Reading the interface between a minibinder and cadherin-related family member 2

The target is a cadherin domain of human cadherin-related family member 2: QNTAFSTSINETLPVGSVVFSVLAVDKDMGSAGMVVYSIEKVIPSTGDSEHLFRILANGSIVLNGSLSYNNKSAFYQLELKACDLGGMYHNTFTIQCSLPVFLSISVVDQPDLDPQF

The starting design is a 77-residue minibinder: GKPPRYTLREMTVTAPKSMSAHEVVMEVYEKYRDEIMEALKQDGVMMYLQGDPIGEHDDGTSTYRIIINVEPIPPAQ

Here is the predicted structure of the unmutated complex.
Amino acid sequence: QNTAFSTSINETLPVGSVVFSVLAVDKDMGSAGMVVYSIEKVIPSTGDSEHLFRILANGSIVLNGSLSYNNKSAFYQLELKACDLGGMYHNTFTIQCSLPVFLSISVVDQPDLDPQF
Amino acid sequence: GKPPRYTLREMTVTAPKSMSAHEVVMEVYEKYRDEIMEALKQDGVMMYLQGDPIGEHDDGTSTYRIIINVEPIPPAQ
């Protein structure tokens, strides 16, 4: 239960801002050049939620639409996957994918008013 | 049994806003590369380095929480 990833963002975060960044590394390549990232699911799945976040080829998750604490959701959960495409090895195309990784995003309507203890 | 997910390292990094989050994560990867590659000798794992932007500052810097996790993958067939 302590392995869930989480972050908090202000509802005023501009579109295009990075929300979270990942870099998957496997033993064969060592960097993101061979890894394809995807957002498999966004919860809640209503309205524009599935288009609200985008993951870039370099693993950056960016905001793709506006947030509203009161008028949209104060919370989102993203299911992330990374696949190592590997390319052509000995005339065989090999794909390896991680198990899903979950990211929880809390939307805050005011900056840093809640103390962290 | 199932291979567990676990955190290898967690740290905070402050970097110029001119650096992308990817560049910040790449610097952390290079700093800990030997430890990461040692962990990758395990079968059936990938490493995830994750950068969480936790602050932007008026001096032109951003602060990130960086987490290095070991994540399982299914066996290749």
């Amino acid at each position: 239960q302590n392995t869930a990833f989480s972050t908090s963002i202000n509802e005023t975060l501009p579109v295009g801002s990075v929300v979270f960044s990942v870099l998957a590394v496997d033993k064969d390549m060592g960097s993101a050049g061979m890894v394809v990232y995807s957002i498999e699911k966004v919860i809640p799945s209503t309205g524009d939620s599935e288009h609200l976040f985008r993951i870039l080829a370099n693993g950056s998750i960016v905001l793709n639409g506006s947030l509203s604490y009161n008028n949209k959701s104060a919370f989102y959960q993203l299911e992330l996957k990374a696949c190592d495409l590997g390319g052509m090895y000995h005339n065989t195309f090999t794909i390896q994918c991680s198990l899903p990784v979950f990211l929880s995003i809390s939307v805050v309507d005011q900056p840093d008013l809640d103390p962290q203890f | 049994g199932k291979p567990p997910r676990y955190t290898l390292r967690e740290m905070t990094v402050t970097a110029p806003k001119s650096m992308s989050a990817h560049e910040v994560v790449m610097e952390v990867y290079e700093k800990y590369r030997d430890e990461i590659m040692e962990a990758l000798k395990q079968d059936g794992v990938m490493m995830y380095l994750q950068g969480d932007p936790i602050g932007e500052h008026d001096d032109g810097t951003s602060t990130y929480r960086i987490i290095i996790n070991v994540e399982p993958i299914p066996p290749a067939q």

The site lies mainly on the target's strands. It includes hydrophobic Phe5, Phe20, Val22, Leu23, Val25, Ile95 and Val101, along with charged Asp26, Lys27 and Lys81. Nothing here comes from a binding experiment; every structure and outcome is computed. Each candidate is compared with the running best, initially the starting design, which cannot be placed reliably on the target.

1. Q: Do L40F and K41W in the binder's helix, with M47I in strand 2 and N69Y in strand 3, reduce its predicted affinity? A: Yes, they reduce it. The added aromatic surface brings no dependable binding position, and the start remains the running best.

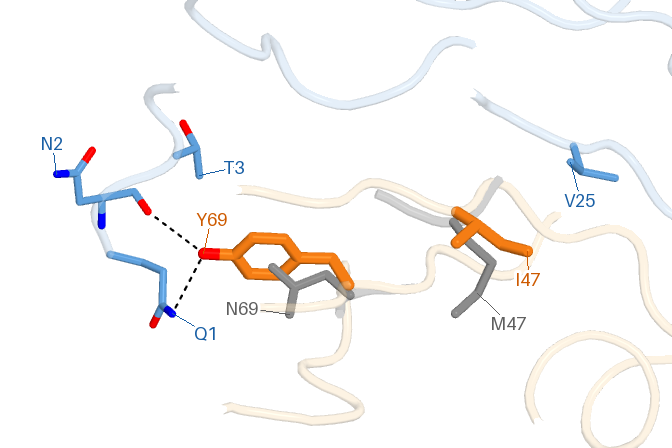
N69Y and M47I with target Gln1, Asn2, Thr3 and Val25, the old binder overlaid on the new pose, with old side chains gray, new ones orange and target residues blue. Only one of the repeated predictions is pictured each time, with dashes for its possible hydrogen bonds; the discussion ignores those that don't recur across predictions.

2. Q: Hypothetically, would D43E in a loop, with M47F, Y48F and P53V in strand 2, make binding worse or better? A: Worse, by prediction. The placement stays uncertain, so no contact explains the decline.

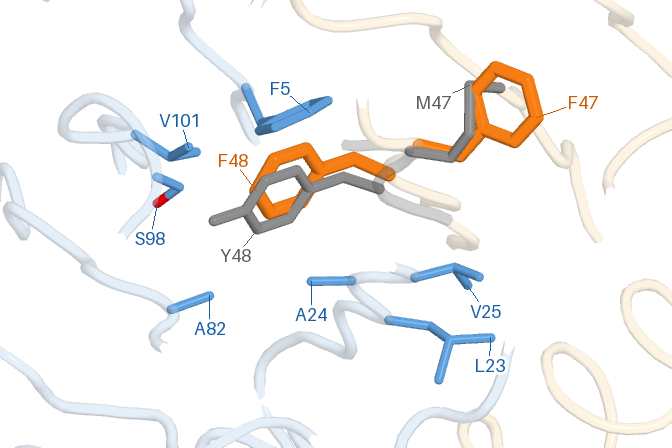
Y48F and M47F with target Phe5, Leu23, Ala24 and Val25.

3. Q: May I ask whether Y29I in the helix and E71L in strand 3 are bad news for binding? A: Yes, the prediction is bad news. Trading an aromatic ring and a negative charge for aliphatic side chains leaves the binder without a clear position.

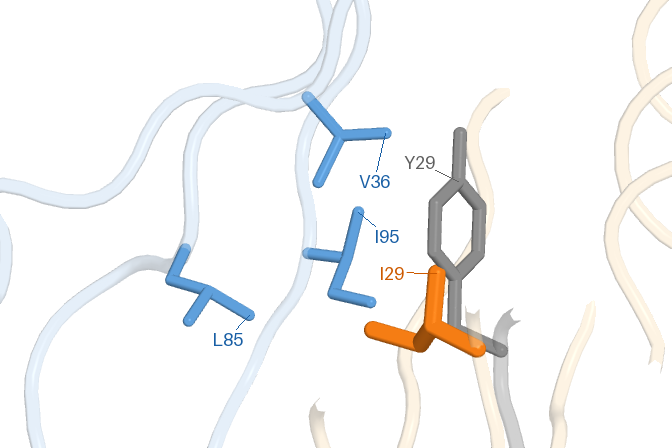
Y29I with target Val36, Leu85 and Ile95, the old binder overlaid on the new pose.

4. Q: Should the candidate with L40R in the helix and M47Y in strand 2 be considered a downgrade from the running best? A: Yes, a predicted downgrade. Both hydrophobic side chains become larger and more polar, but without a trustworthy interface neither can be blamed.

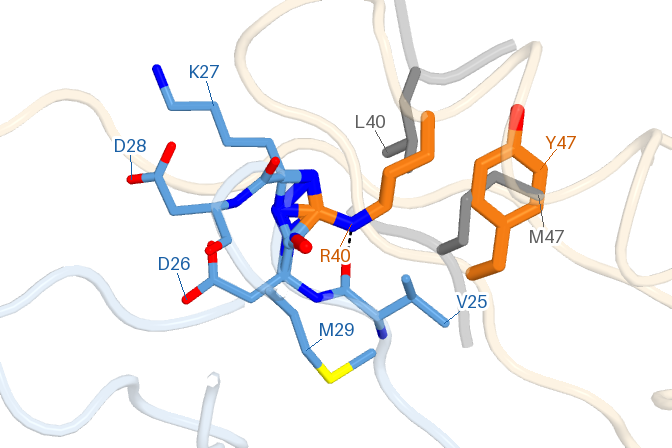
L40R and M47Y with target Val25, Asp26, Lys27 and Asp28.

5. Q: Do A21W and H22Y in the helix, with L49I and G51L in strand 2, reduce the modelled affinity? A: Yes, they reduce it. The extra bulk does not settle where the binder sits.

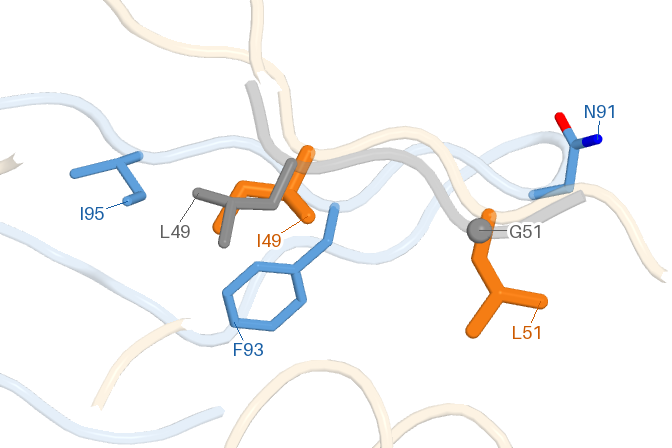
L49I and G51L with target Asn91, Phe93 and Ile95, the old binder overlaid on the new pose.

6. Q: Would H22N and M37E in the helix, R65Q in strand 3 and A76L in the tail make binding worse or better? A: Probably worse, though the prediction leaves room for doubt. Again there are no reliable contacts to interpret.

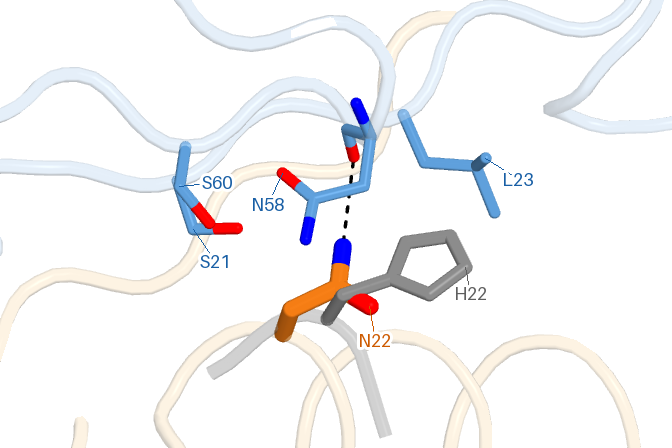
H22N with target Ser21, Leu23, Asn58 and Ser60.

7. Q: Are Q42Y, in the loop after the helix, and Y48V, in strand 2, bad news for binding? A: No, neither good nor bad: predicted binding is about the same. The placement is still unresolved, and the start remains the running best.

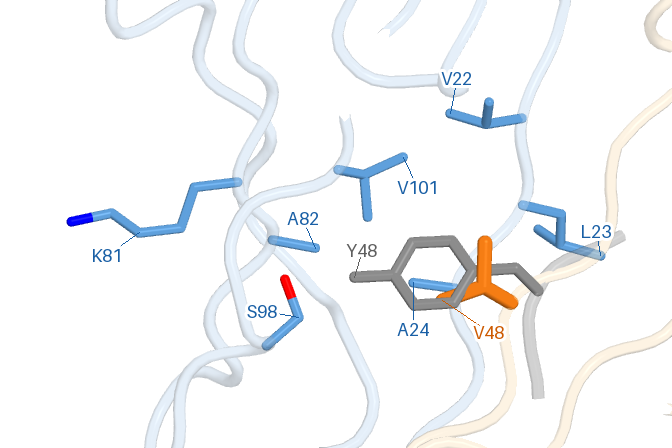
Y48V with target Val22, Ala24, Ala82 and Val101.

8. Q: Is the candidate with Y48M in strand 2 and I67R in strand 3 a downgrade? A: No, it is a large predicted upgrade and becomes the running best. The binder now takes a definite position, with its Met48 against target Phe5, while its Arg67 makes no lasting target contact. Flexible, unbranched methionine may fit where tyrosine, phenylalanine and valine do not, although the two substitutions cannot be separated.

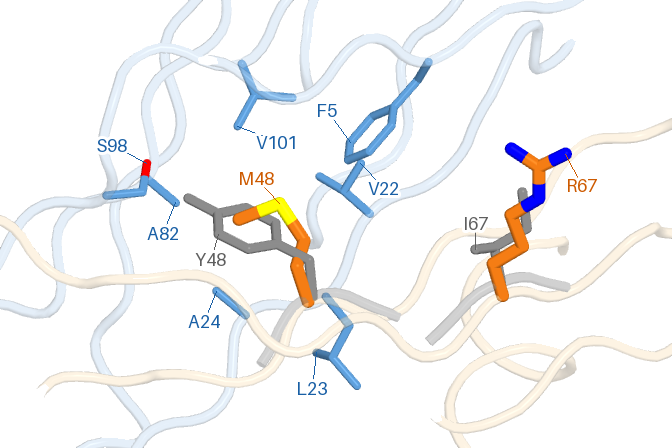
Y48M and I67R with target Phe5, Val22, Ala24 and Val101.

9. Q: Do A21K, H22S, Q42Y and Q50V reduce predicted affinity? In the running best, binder Ala21 touches target Val18, and binder His22 rests on target Asn58, hydrogen bonding to its backbone. Binder Gln42 bonds through its backbone to target Lys27, and binder Gln50, in strand 2, lies against target Phe5 and Phe20. A: Yes, they reduce it greatly, and the binder loses its defined position. Serine may be too short to replace histidine, or valine too small to span the target's rings, but any of the four could be responsible.

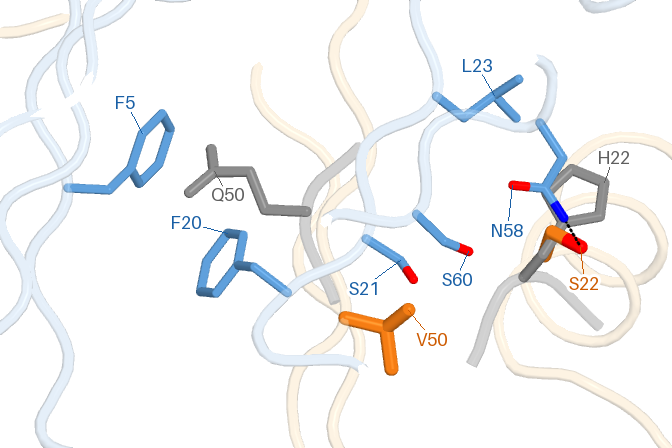
H22S and Q50V with target Phe5, Phe20 and Asn58.

10. Q: Hypothetically, would H22T and G51L make binding worse or better? Binder His22 holds target Asn58, and binder Gly51 shares a backbone hydrogen bond with target Ser21. A: Far worse in the prediction, with no dependable placement left. Threonine may not reach target Asn58, and leucine may crowd the paired backbones. Neither change is tested alone.

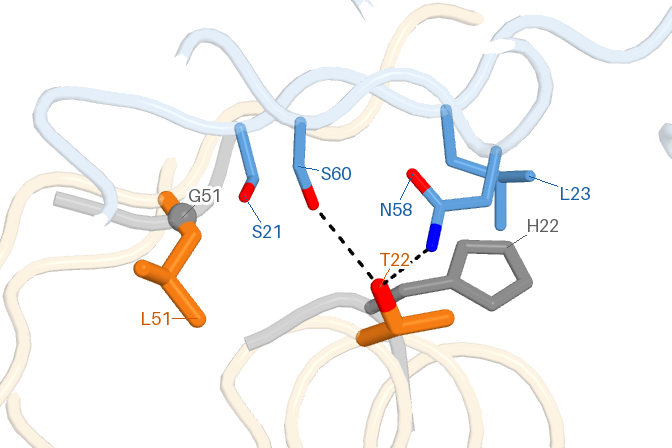
H22T and G51L with target Ser21, Leu23, Asn58 and Ser60.

11. Q: May I ask whether M48I and E71S are bad news for binding? Binder Met48 leans on target Phe5, which binder Glu71 only grazes. A: Yes, predicted binding is worse, and candidate 8 remains the running best. Binder Ile48 meets target Ala24 instead, and Ser71 has no persistent partner. Binder Arg5 gains contacts with target Thr3 and Phe5, and binder Met26 with target Ala32, but contacts with target Asp26, Lys27 and Met29 are lost. Isoleucine branches near the backbone, like valine, and may shift how the strand sits.

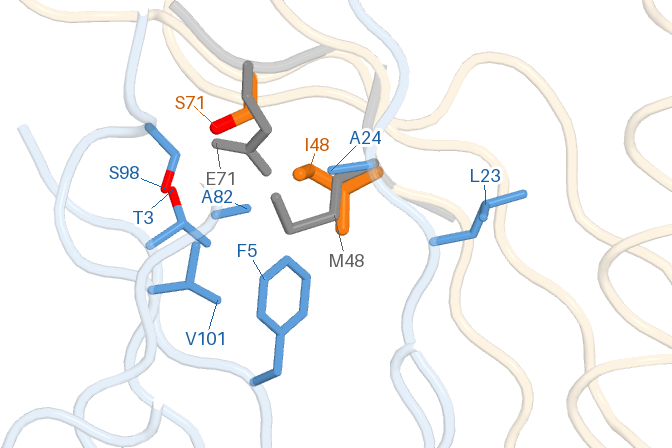
M48I and E71S with target Thr3, Phe5, Ala24 and Val101.

12. Q: Should R5P with Q50F be considered a downgrade? Binder Arg5, in the opening loop, brushes target Gln1, Asn2 and Thr3, while binder Gln50 lies on target Phe5 and Phe20. A: No, it is a large predicted upgrade, and both substitutions carry forward. Binder Phe50 nestles among target Thr3, Phe5, Phe20, Val22 and Val101, and binder Pro5 touches target Gln1. Binder Arg67 now meets target Phe5, binder Asn69 hydrogen bonds to target Thr3, and binder Met46 shifts from target Ser98 to Ala24. An aromatic ring plausibly fills this largely hydrophobic patch better than glutamine or valine, though the proline may contribute.

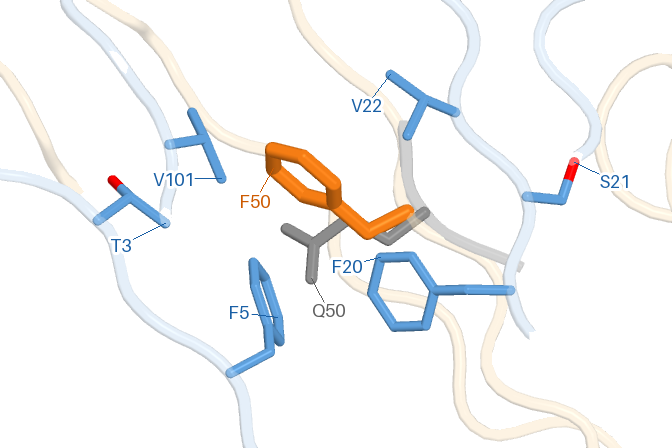
Q50F with target Thr3, Phe5, Phe20, Val22 and Val101.

13. Q: Do A21L, G55K, P74V and A76D reduce the computed affinity? Binder Ala21 touches target Val18, and binder Pro74, in strand 3, touches target Leu99. Binder Gly55, in strand 2, and Ala76 have no regular partners. A: No, they raise it slightly, and all four join the running best. Binder Leu21 extends to target Phe20 and Ser21, while binder Lys55 stays unengaged. Binder Val74 keeps the contact with target Leu99 and pairs its backbone with that of target Cys97, which binder Ile73 now touches. Binder Asp76 forms a salt bridge with target Lys81 and a backbone hydrogen bond with target Ile95. Replacing proline frees a backbone NH, which may help the tail pair with the target, but no single change can claim the small gain.

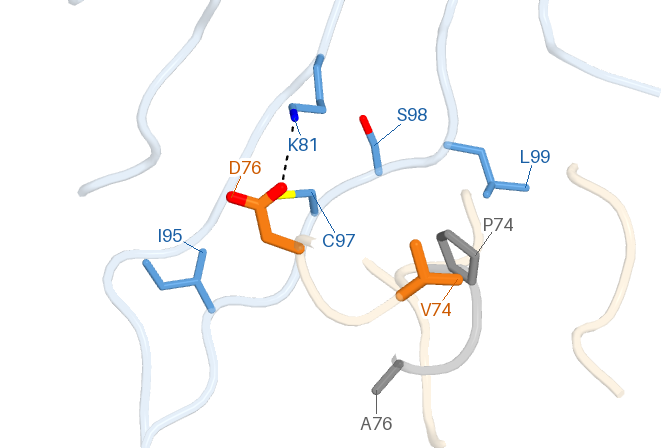
P74V and A76D with target Lys81, Ile95, Cys97 and Leu99.

14. Q: Would M46R and D52Q, both in strand 2, make binding worse or better? Binder Met46 rests on target Ala82, and binder Asp52 hydrogen bonds to target Thr7 and touches target Phe20. A: Neither better nor worse, by prediction, so the running best stands. Binder Arg46 forms a salt bridge with target Asp26 and bonds to the backbone of target Ala82. Binder Gln52 keeps the old partners and adds a bond to the backbone of target Ser6. However, binder Met48, Pro72 and Ile73 lose interactions with target Val101, Leu99 and Gln96, respectively, which may cancel the gains.

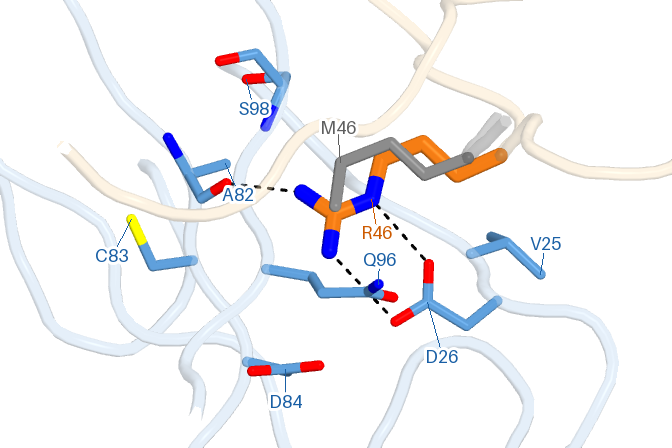
M46R with target Val25, Asp26, Ala82 and Gln96.

The best design overall is candidate 13, predicted to bind far better than the start. It carries R5P, A21L, Y48M, Q50F, G55K, I67R, P74V and A76D: GKPPPYTLREMTVTAPKSMSLHEVVMEVYEKYRDEIMEALKQDGVMMMLFGDPIKEHDDGTSTYRIRINVEPIVPDQ

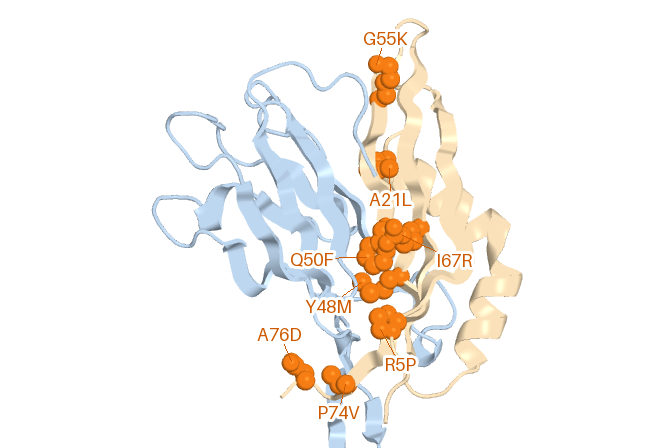
The final complex, with the target pale blue, the binder pale orange and side chains that differ from the start as orange spheres.

What does this target want from a binder? The predictions favor backbone pairing: binder Met47, Leu49 and Gly51 with target Val25, Leu23 and Ser21, and binder Pro72, Val74 and Asp76 with target Leu99, Cys97 and Ile95. The binder's helix covers target Leu23 and Val25, and binder Asp43 pairs with target Lys27.

Among binder side chains, they favor a flexible hydrophobic residue at 48, which ends up against target Ala24 and Val101, and an aromatic ring at 50 against target Phe5 and Phe20, with arginine at 67 also reaching target Phe5. Leucine at 21, valine at 74 and an acid at 76 accompany a smaller gain. Each preference is inferred from grouped substitutions.

The predictions discourage replacing binder His22, adding bulk at Gly51, or putting a side chain that branches near the backbone at 48 or 50. They also suggest that an added salt bridge offers little when existing packing and backbone pairing are lost with it.